# A nanobody against nuclear transport factor 2

The starting design is a 120-residue nanobody that lies across a helix of nuclear transport factor 2 from Penicillium, with CDR3 reaching onto a neighbouring strand.

Target sequence: MADFKEIAQNFVTYYYTNFDADRTKLAMLYREESNLTFQEADVQGAAAIMEKITTLGFNQVRHEITSIDTQPTPAGGLIVTVIGGLITDGEERPQNFYQTFHLVPEANGGFWVANDMFRLTFPIA

Starting design: QVQLQESGGGLVQAGGSLRLSCAASGRTRSIDIMAWFRQTPGKEREFVAAILLDDDYPLYADSVKGRLTISRGNAKNTVSLQMNVLKPDDTAVYYCAAFGVEGGLFFLYWGQGTQVTVSS

The binder's Phe99 and Phe106 flank target Asn10 and Tyr14, and Phe106 makes a backbone hydrogen bond with target Phe111. CDR1 also meets target Tyr14, while CDR2 and the framework add salt bridges. Numbering is sequential along each chain, not by an antibody scheme.

All structures and outcomes here are computed predictions, plausible but untested by experiment. Each variant mutates the template, the best binder so far, which stays unchanged unless noted.

## CDR3 and CDR1 along the strand and helix

Q: Binder Ile33 touches target Tyr14 and Thr17, and binder Phe107 covers target Asn108, Gly109 and Gly110. Is predicted binding tighter or looser after I33V+F107Y?

A: Looser. The variant cannot be placed reliably, so contacts do not reveal which mutation is responsible.

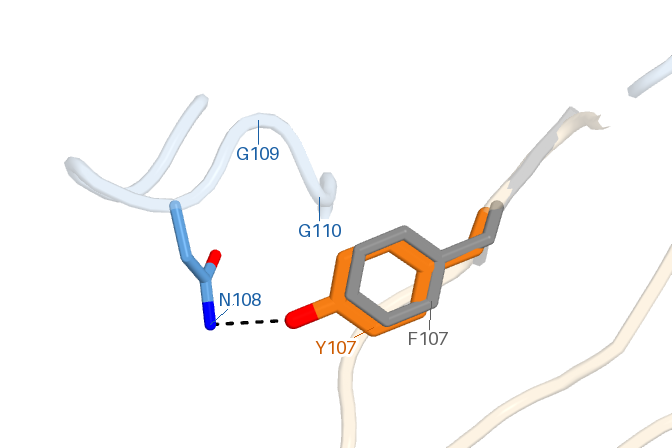
F107Y, with the old side chain gray, the new one orange, and target Asn108, Gly109 and Gly110 blue. Each close-up shows one of several predicted models, with close polar atoms joined by dashes; the discussion ignores those that don't recur across predictions.

Q: What is the impact of L105F on modelled binding strength, given that the leucine rests against target Glu106, Gly110, Phe111 and Trp112?

A: Predicted strength decreases, and no dependable pose emerges. A rigid ring may suit this spot less well than leucine.

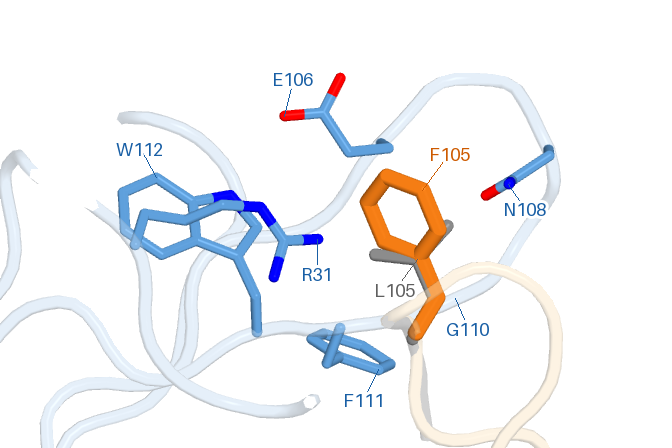
L105F beside target Glu106, Phe111 and Trp112.

Q: Does G104Y, at a glycine grazing target Met28, Leu29, Phe111 and Trp112, give the target a stronger predicted partner?

A: No, a weaker one is predicted, with uncertain placement. A side chain here may crowd the loop or restrict its bend.

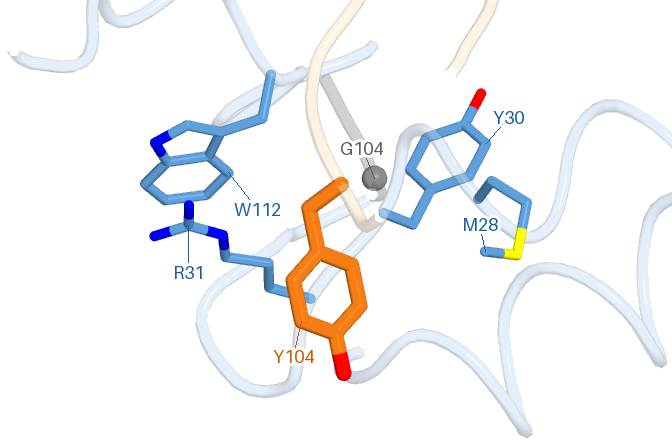
G104Y near target Met28, Tyr30, Arg31 and Trp112.

Q: Binder Arg29 has no lasting contact, while Phe107 lies over target Asn108 through Gly110. Does R29D+F107S hurt or help predicted binding?

A: It hurts, and the modelled pose is unsettled. Serine probably cannot cover the target's glycines as a flat ring does, though the charge reversal may also matter.

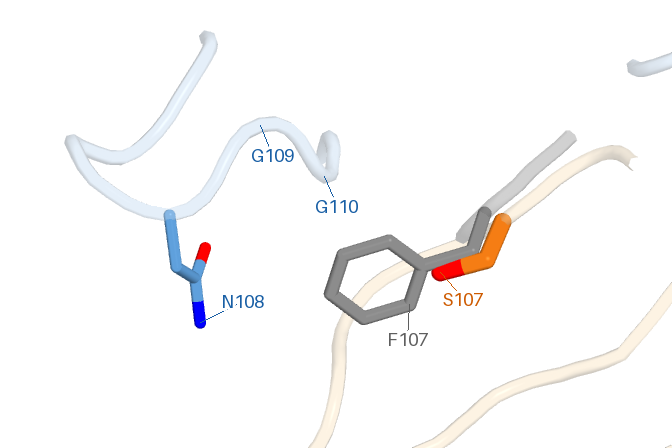
F107S beside target Asn108, Gly109 and Gly110.

Q: Would I33V+L108I change predicted binding? The original isoleucine meets target Tyr14 and Thr17, and the leucine meets target Ile7 and Asn10.

A: No, essentially no change is expected. Binder Ile108 keeps the leucine's partners, as suits a similar side chain, while Val33 loses target Thr17. Binder Asp55 gains a salt bridge to target Lys25, and binder Trp110 loses its packing against target Glu6.

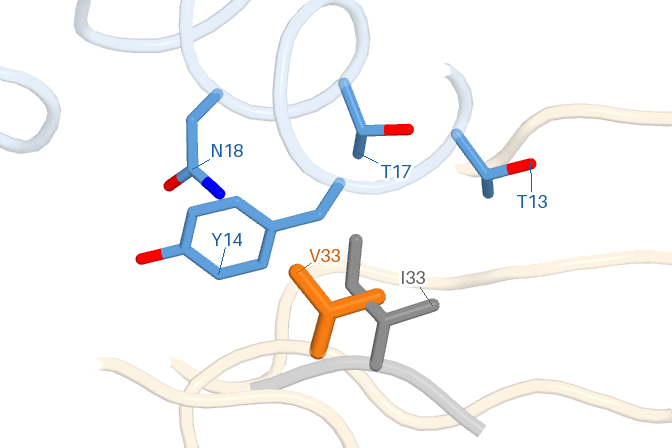
I33V near target Thr13, Tyr14, Thr17 and Asn18.

Q: Is modelled binding tighter or looser after G104R, at the glycine skimming target Met28, Leu29, Phe111 and Trp112?

A: Looser, with no trustworthy pose computed. Arginine fares like the chemically different tyrosine, suggesting that glycine's smallness or flexibility matters.

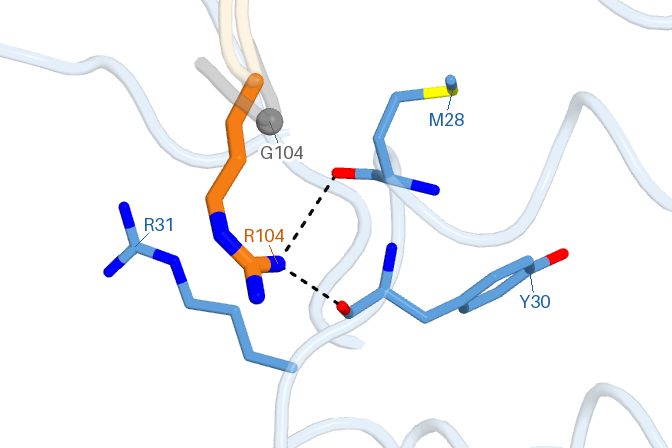
G104R near target Met28, Tyr30 and Arg31.

## The target helix from Glu6 to Asn18

Q: How does I33V+L108Y affect predicted binding strength? The isoleucine contacts target Tyr14 and Thr17, and the leucine target Ile7 and Asn10.

A: Predicted strength increases greatly, and this variant becomes the template. Binder Val33 and Tyr108 keep those contacts, and the tyrosine also leans against target Glu6 and hydrogen-bonds to it. Binder Tyr57 reaches target Asp20, and binder Asp55 pairs with target Lys25, though near the like-charged target Asp22. Binder Arg45 lets go of target Glu6, and binder Phe37 of target Asn10.

Only position 108 distinguishes this variant from I33V+L108I, which points to the tyrosine, probably because it combines a broad ring with a polar tip.

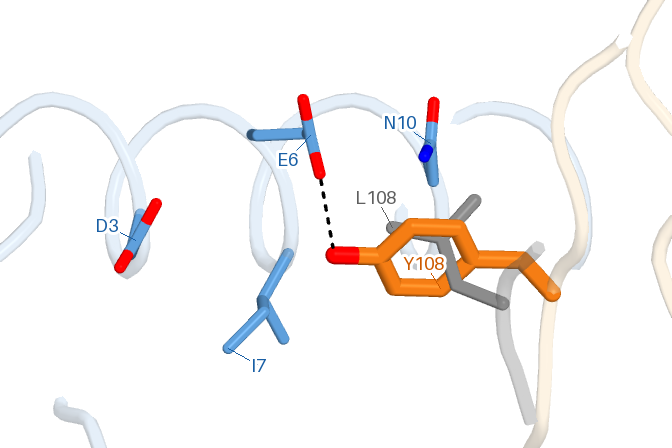
L108Y beside target Asp3, Glu6, Ile7 and Asn10.

Q: Binder Asp32 contacts and hydrogen-bonds to target Tyr14, which binder Gly100 only brushes. Does D32N+G100L make a stronger predicted partner?

A: Yes, a stronger one is predicted, and both mutations carry forward. Binder Asn32 stays against target Tyr14 but hydrogen-bonds to target Asn18, which binder Leu52 now touches. Binder Leu100 makes little contact, and Asp54 loses its salt bridge to target Lys25. The amide's ability to donate a hydrogen bond may help, but neither mutation is tested alone.

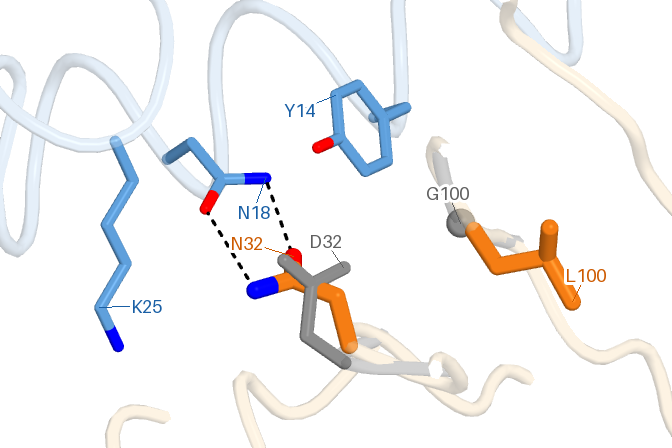
D32N+G100L near target Tyr14, Asn18 and Lys25.

Q: Does Y108R hurt or help modelled binding? The tyrosine lies along target Glu6, Ile7 and Asn10, hydrogen-bonding to the glutamate.

A: It hurts predicted binding badly, although binder Arg108 and Arg45 both form salt bridges with target Glu6 and Arg108 hydrogen-bonds to target Asn10. Losing the ring's packing against Glu6, and binder Trp110's hydrogen bond to it, may outweigh these gains.

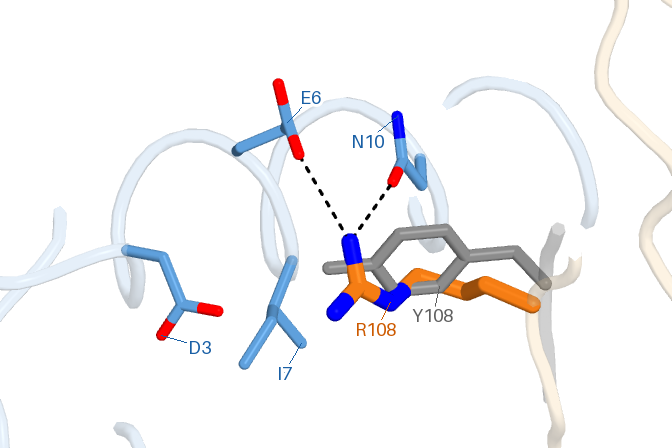
Y108R beside target Asp3, Glu6, Ile7 and Asn10.

## The CDR3 tip and its surroundings

Q: Binder Asp55 sits by target Lys25 and Asp22, and binder Leu105 against target Glu106 and Gly110 through Trp112. Would D55N+L105V alter predicted binding?

A: Yes, it is expected to be weaker. Binder Val105 keeps the same partners, while Asn55 only grazes target Ala21 and binder Asp54 takes over the salt bridge to target Lys25. Either the lost charge or a looser fit of the shorter valine could be responsible.

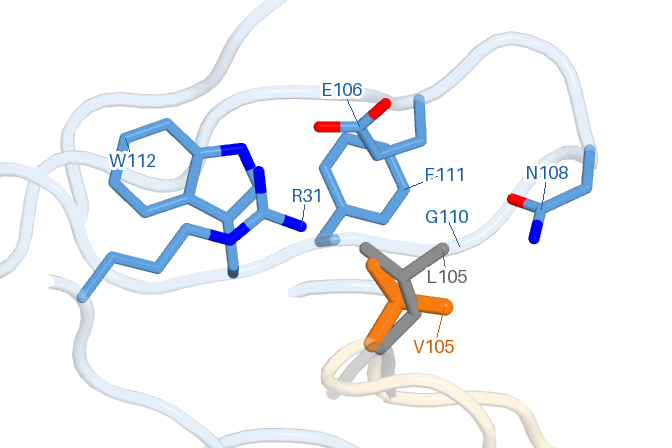
L105V beside target Glu106, Phe111 and Trp112.

Q: Tighter or looser predicted binding after G104L+L105F? Both original residues border target Phe111 and Trp112, the glycine only lightly.

A: Much looser, with no reliable modelled placement. This fits the earlier losses from adding bulk at either position.

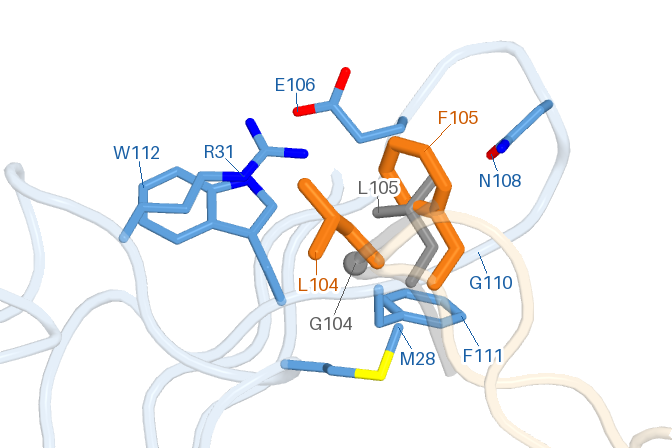
G104L+L105F near target Met28, Arg31, Phe111 and Trp112.

Q: What does F99A+F106D do to computed binding strength? Both rings contact target Asn10 and Tyr14, the first also reaching target Thr13 and the second target Phe11.

A: Computed strength falls sharply, and the pose is unresolved. Removing both rings and introducing a charge probably dismantles the interface's nonpolar centre, though each mutation's share is unknown.

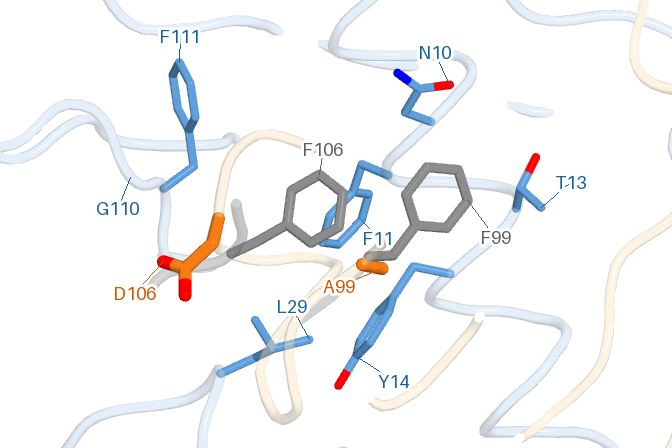
F99A+F106D laid onto the template's pose, near target Asn10, Phe11, Thr13 and Tyr14.

Q: Binder Asp54 now just brushes target Lys25, and binder Leu105 touches target Glu106 and Gly110 through Trp112. Does D54F+L105I give a stronger predicted partner?

A: No, a far weaker one is predicted. Binder Phe54 finds no stable contact, and Ile105 loses target Trp112. Branching next to the backbone, as in valine, may fit poorly, but both of those variants also remove a CDR2 aspartate.

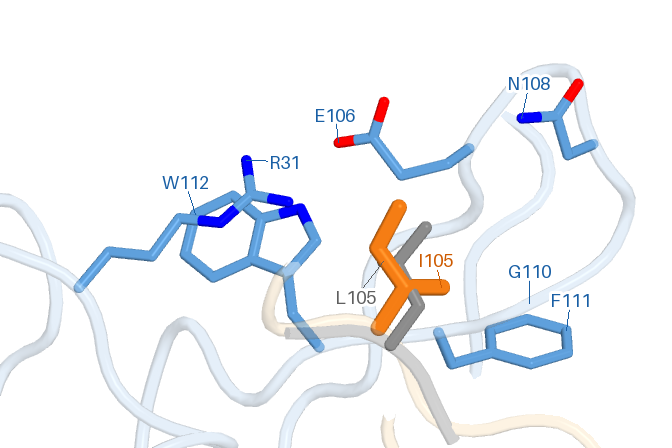
L105I beside target Glu106, Phe111 and Trp112.

Q: Does L105F+Y108K hurt or help predicted binding? The leucine adjoins target Phe111 and Trp112, and the tyrosine spans target Glu6, Ile7 and Asn10.

A: It is predicted to hurt greatly. Binder Phe105 adds target Asn108 to its contacts, but binder Lys108 retains only target Asn10. The shrunken helix contact probably adds to the penalty seen with L105F alone.

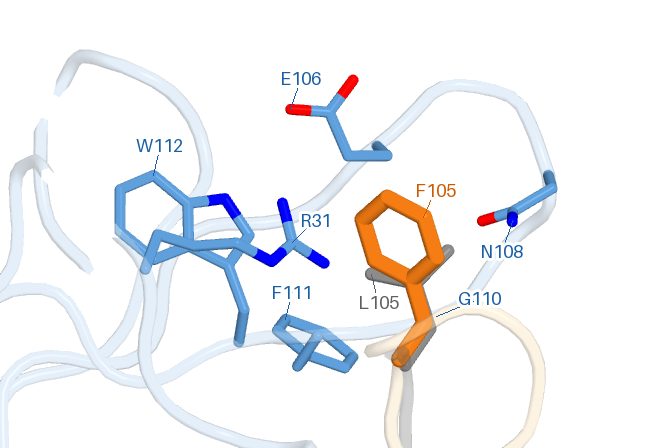
L105F beside target Glu106, Asn108, Phe111 and Trp112.

Q: Binder Gly104 skims target Met28, and binder Phe106 nestles among target Asn10, Phe11 and Tyr14. Would G104K+F106Y change modelled binding?

A: Yes, it is predicted to be much weaker. Binder Lys104 reaches target Met28, Arg31 and the Tyr30 backbone, while binder Tyr106 hydrogen-bonds to the backbone of target Asn10 and Phe11. These added contacts do not explain the loss, though burying a hydroxyl or replacing glycine may be costly.

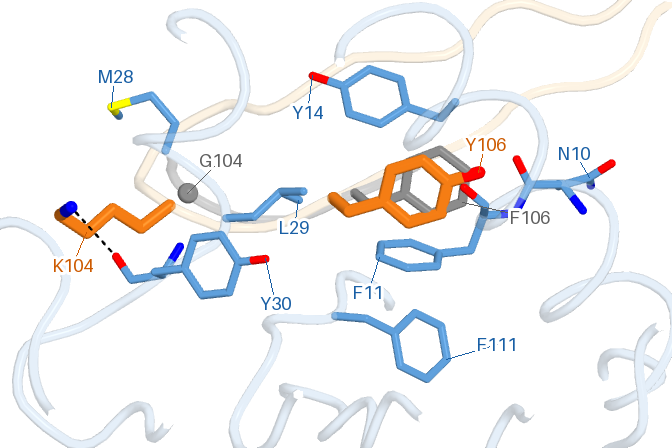
G104K+F106Y near target Asn10, Phe11, Tyr14, Met28 and Tyr30.

## CDR2 and the flanks of CDR3

Q: Is predicted binding tighter or looser after L52M+Y108W? The leucine touches target Asn18, and the tyrosine target Glu6, Ile7 and Asn10.

A: Far looser, without a dependable computed pose. Tryptophan is bulkier and lacks tyrosine's hydroxyl, which may spoil the fit, though methionine could contribute.

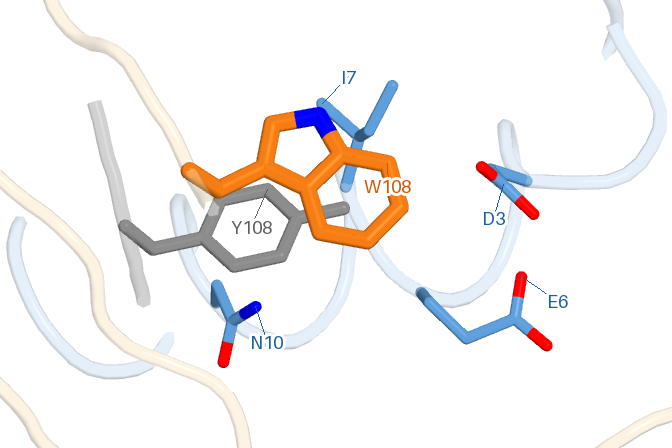
Y108W near target Asp3, Glu6, Ile7 and Asn10.

Q: How does L100F, at a leucine in faint contact with target Tyr14, affect predicted binding strength?

A: Predicted strength is essentially unaffected, so leucine stays. The ring also only brushes target Tyr14, suggesting that extra bulk finds little to engage.

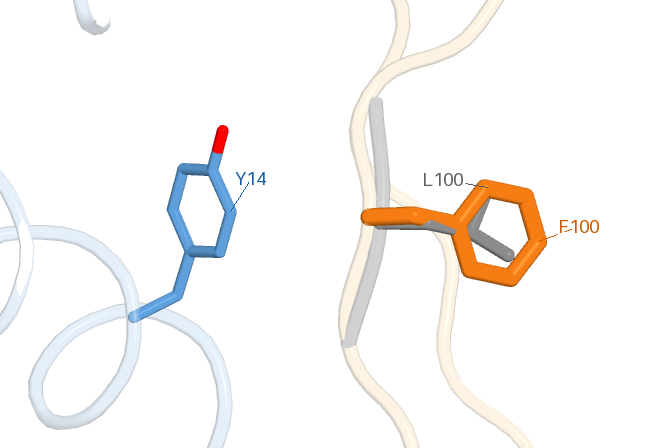
L100F near target Tyr14.

Q: Does L52T, replacing the leucine against target Asn18, give the target a stronger predicted partner?

A: Yes, a stronger one is predicted, and it becomes the template. Binder Thr52 settles against target Thr17 and Ala21. Binder Asp54 regains its salt bridge to target Lys25, while binder Val33 loses target Thr17. A smaller, partly polar side chain may let CDR2 sit more comfortably.

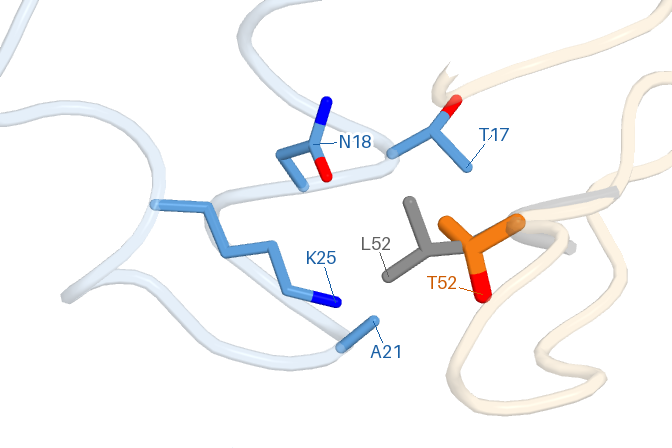
L52T near target Thr17, Asn18, Ala21 and Lys25.

## The whole interface

The best design carries D32N+I33V+L52T+G100L+L108Y. Its interface is confidently modelled, and it is predicted to bind far better than the start.

Final design: QVQLQESGGGLVQAGGSLRLSCAASGRTRSINVMAWFRQTPGKEREFVAAITLDDDYPLYADSVKGRLTISRGNAKNTVSLQMNVLKPDDTAVYYCAAFLVEGGLFFYYWGQGTQVTVSS

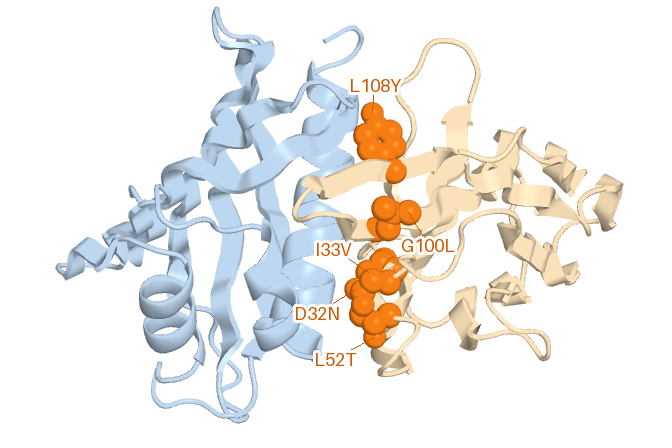
The final complex, with the target pale blue, the binder pale orange and the mutated side chains as orange spheres.

The predictions favor aromatic cover of the target helix: binder Phe99 and Phe106 around target Asn10 and Tyr14, and binder Tyr108 and Trp110 hydrogen-bonding to target Glu6. Toward the strand, they favor keeping the binder's flexible Gly104, aliphatic Leu105 and flat Phe107. Around target Thr17 to Lys25, they favor the binder's small Thr52, alongside Asn32 (tested only together with Leu100) and the acidic Asp54 and Asp55.

They disfavor bulk at binder position 104 and phenylalanine at 105, as well as arginine at 108. Paired mutations also caution against valine or isoleucine at 105, polar groups at 106 or 107, and lysine or tryptophan at 108. Extra hydrogen bonds or salt bridges alone do not ensure better predicted binding.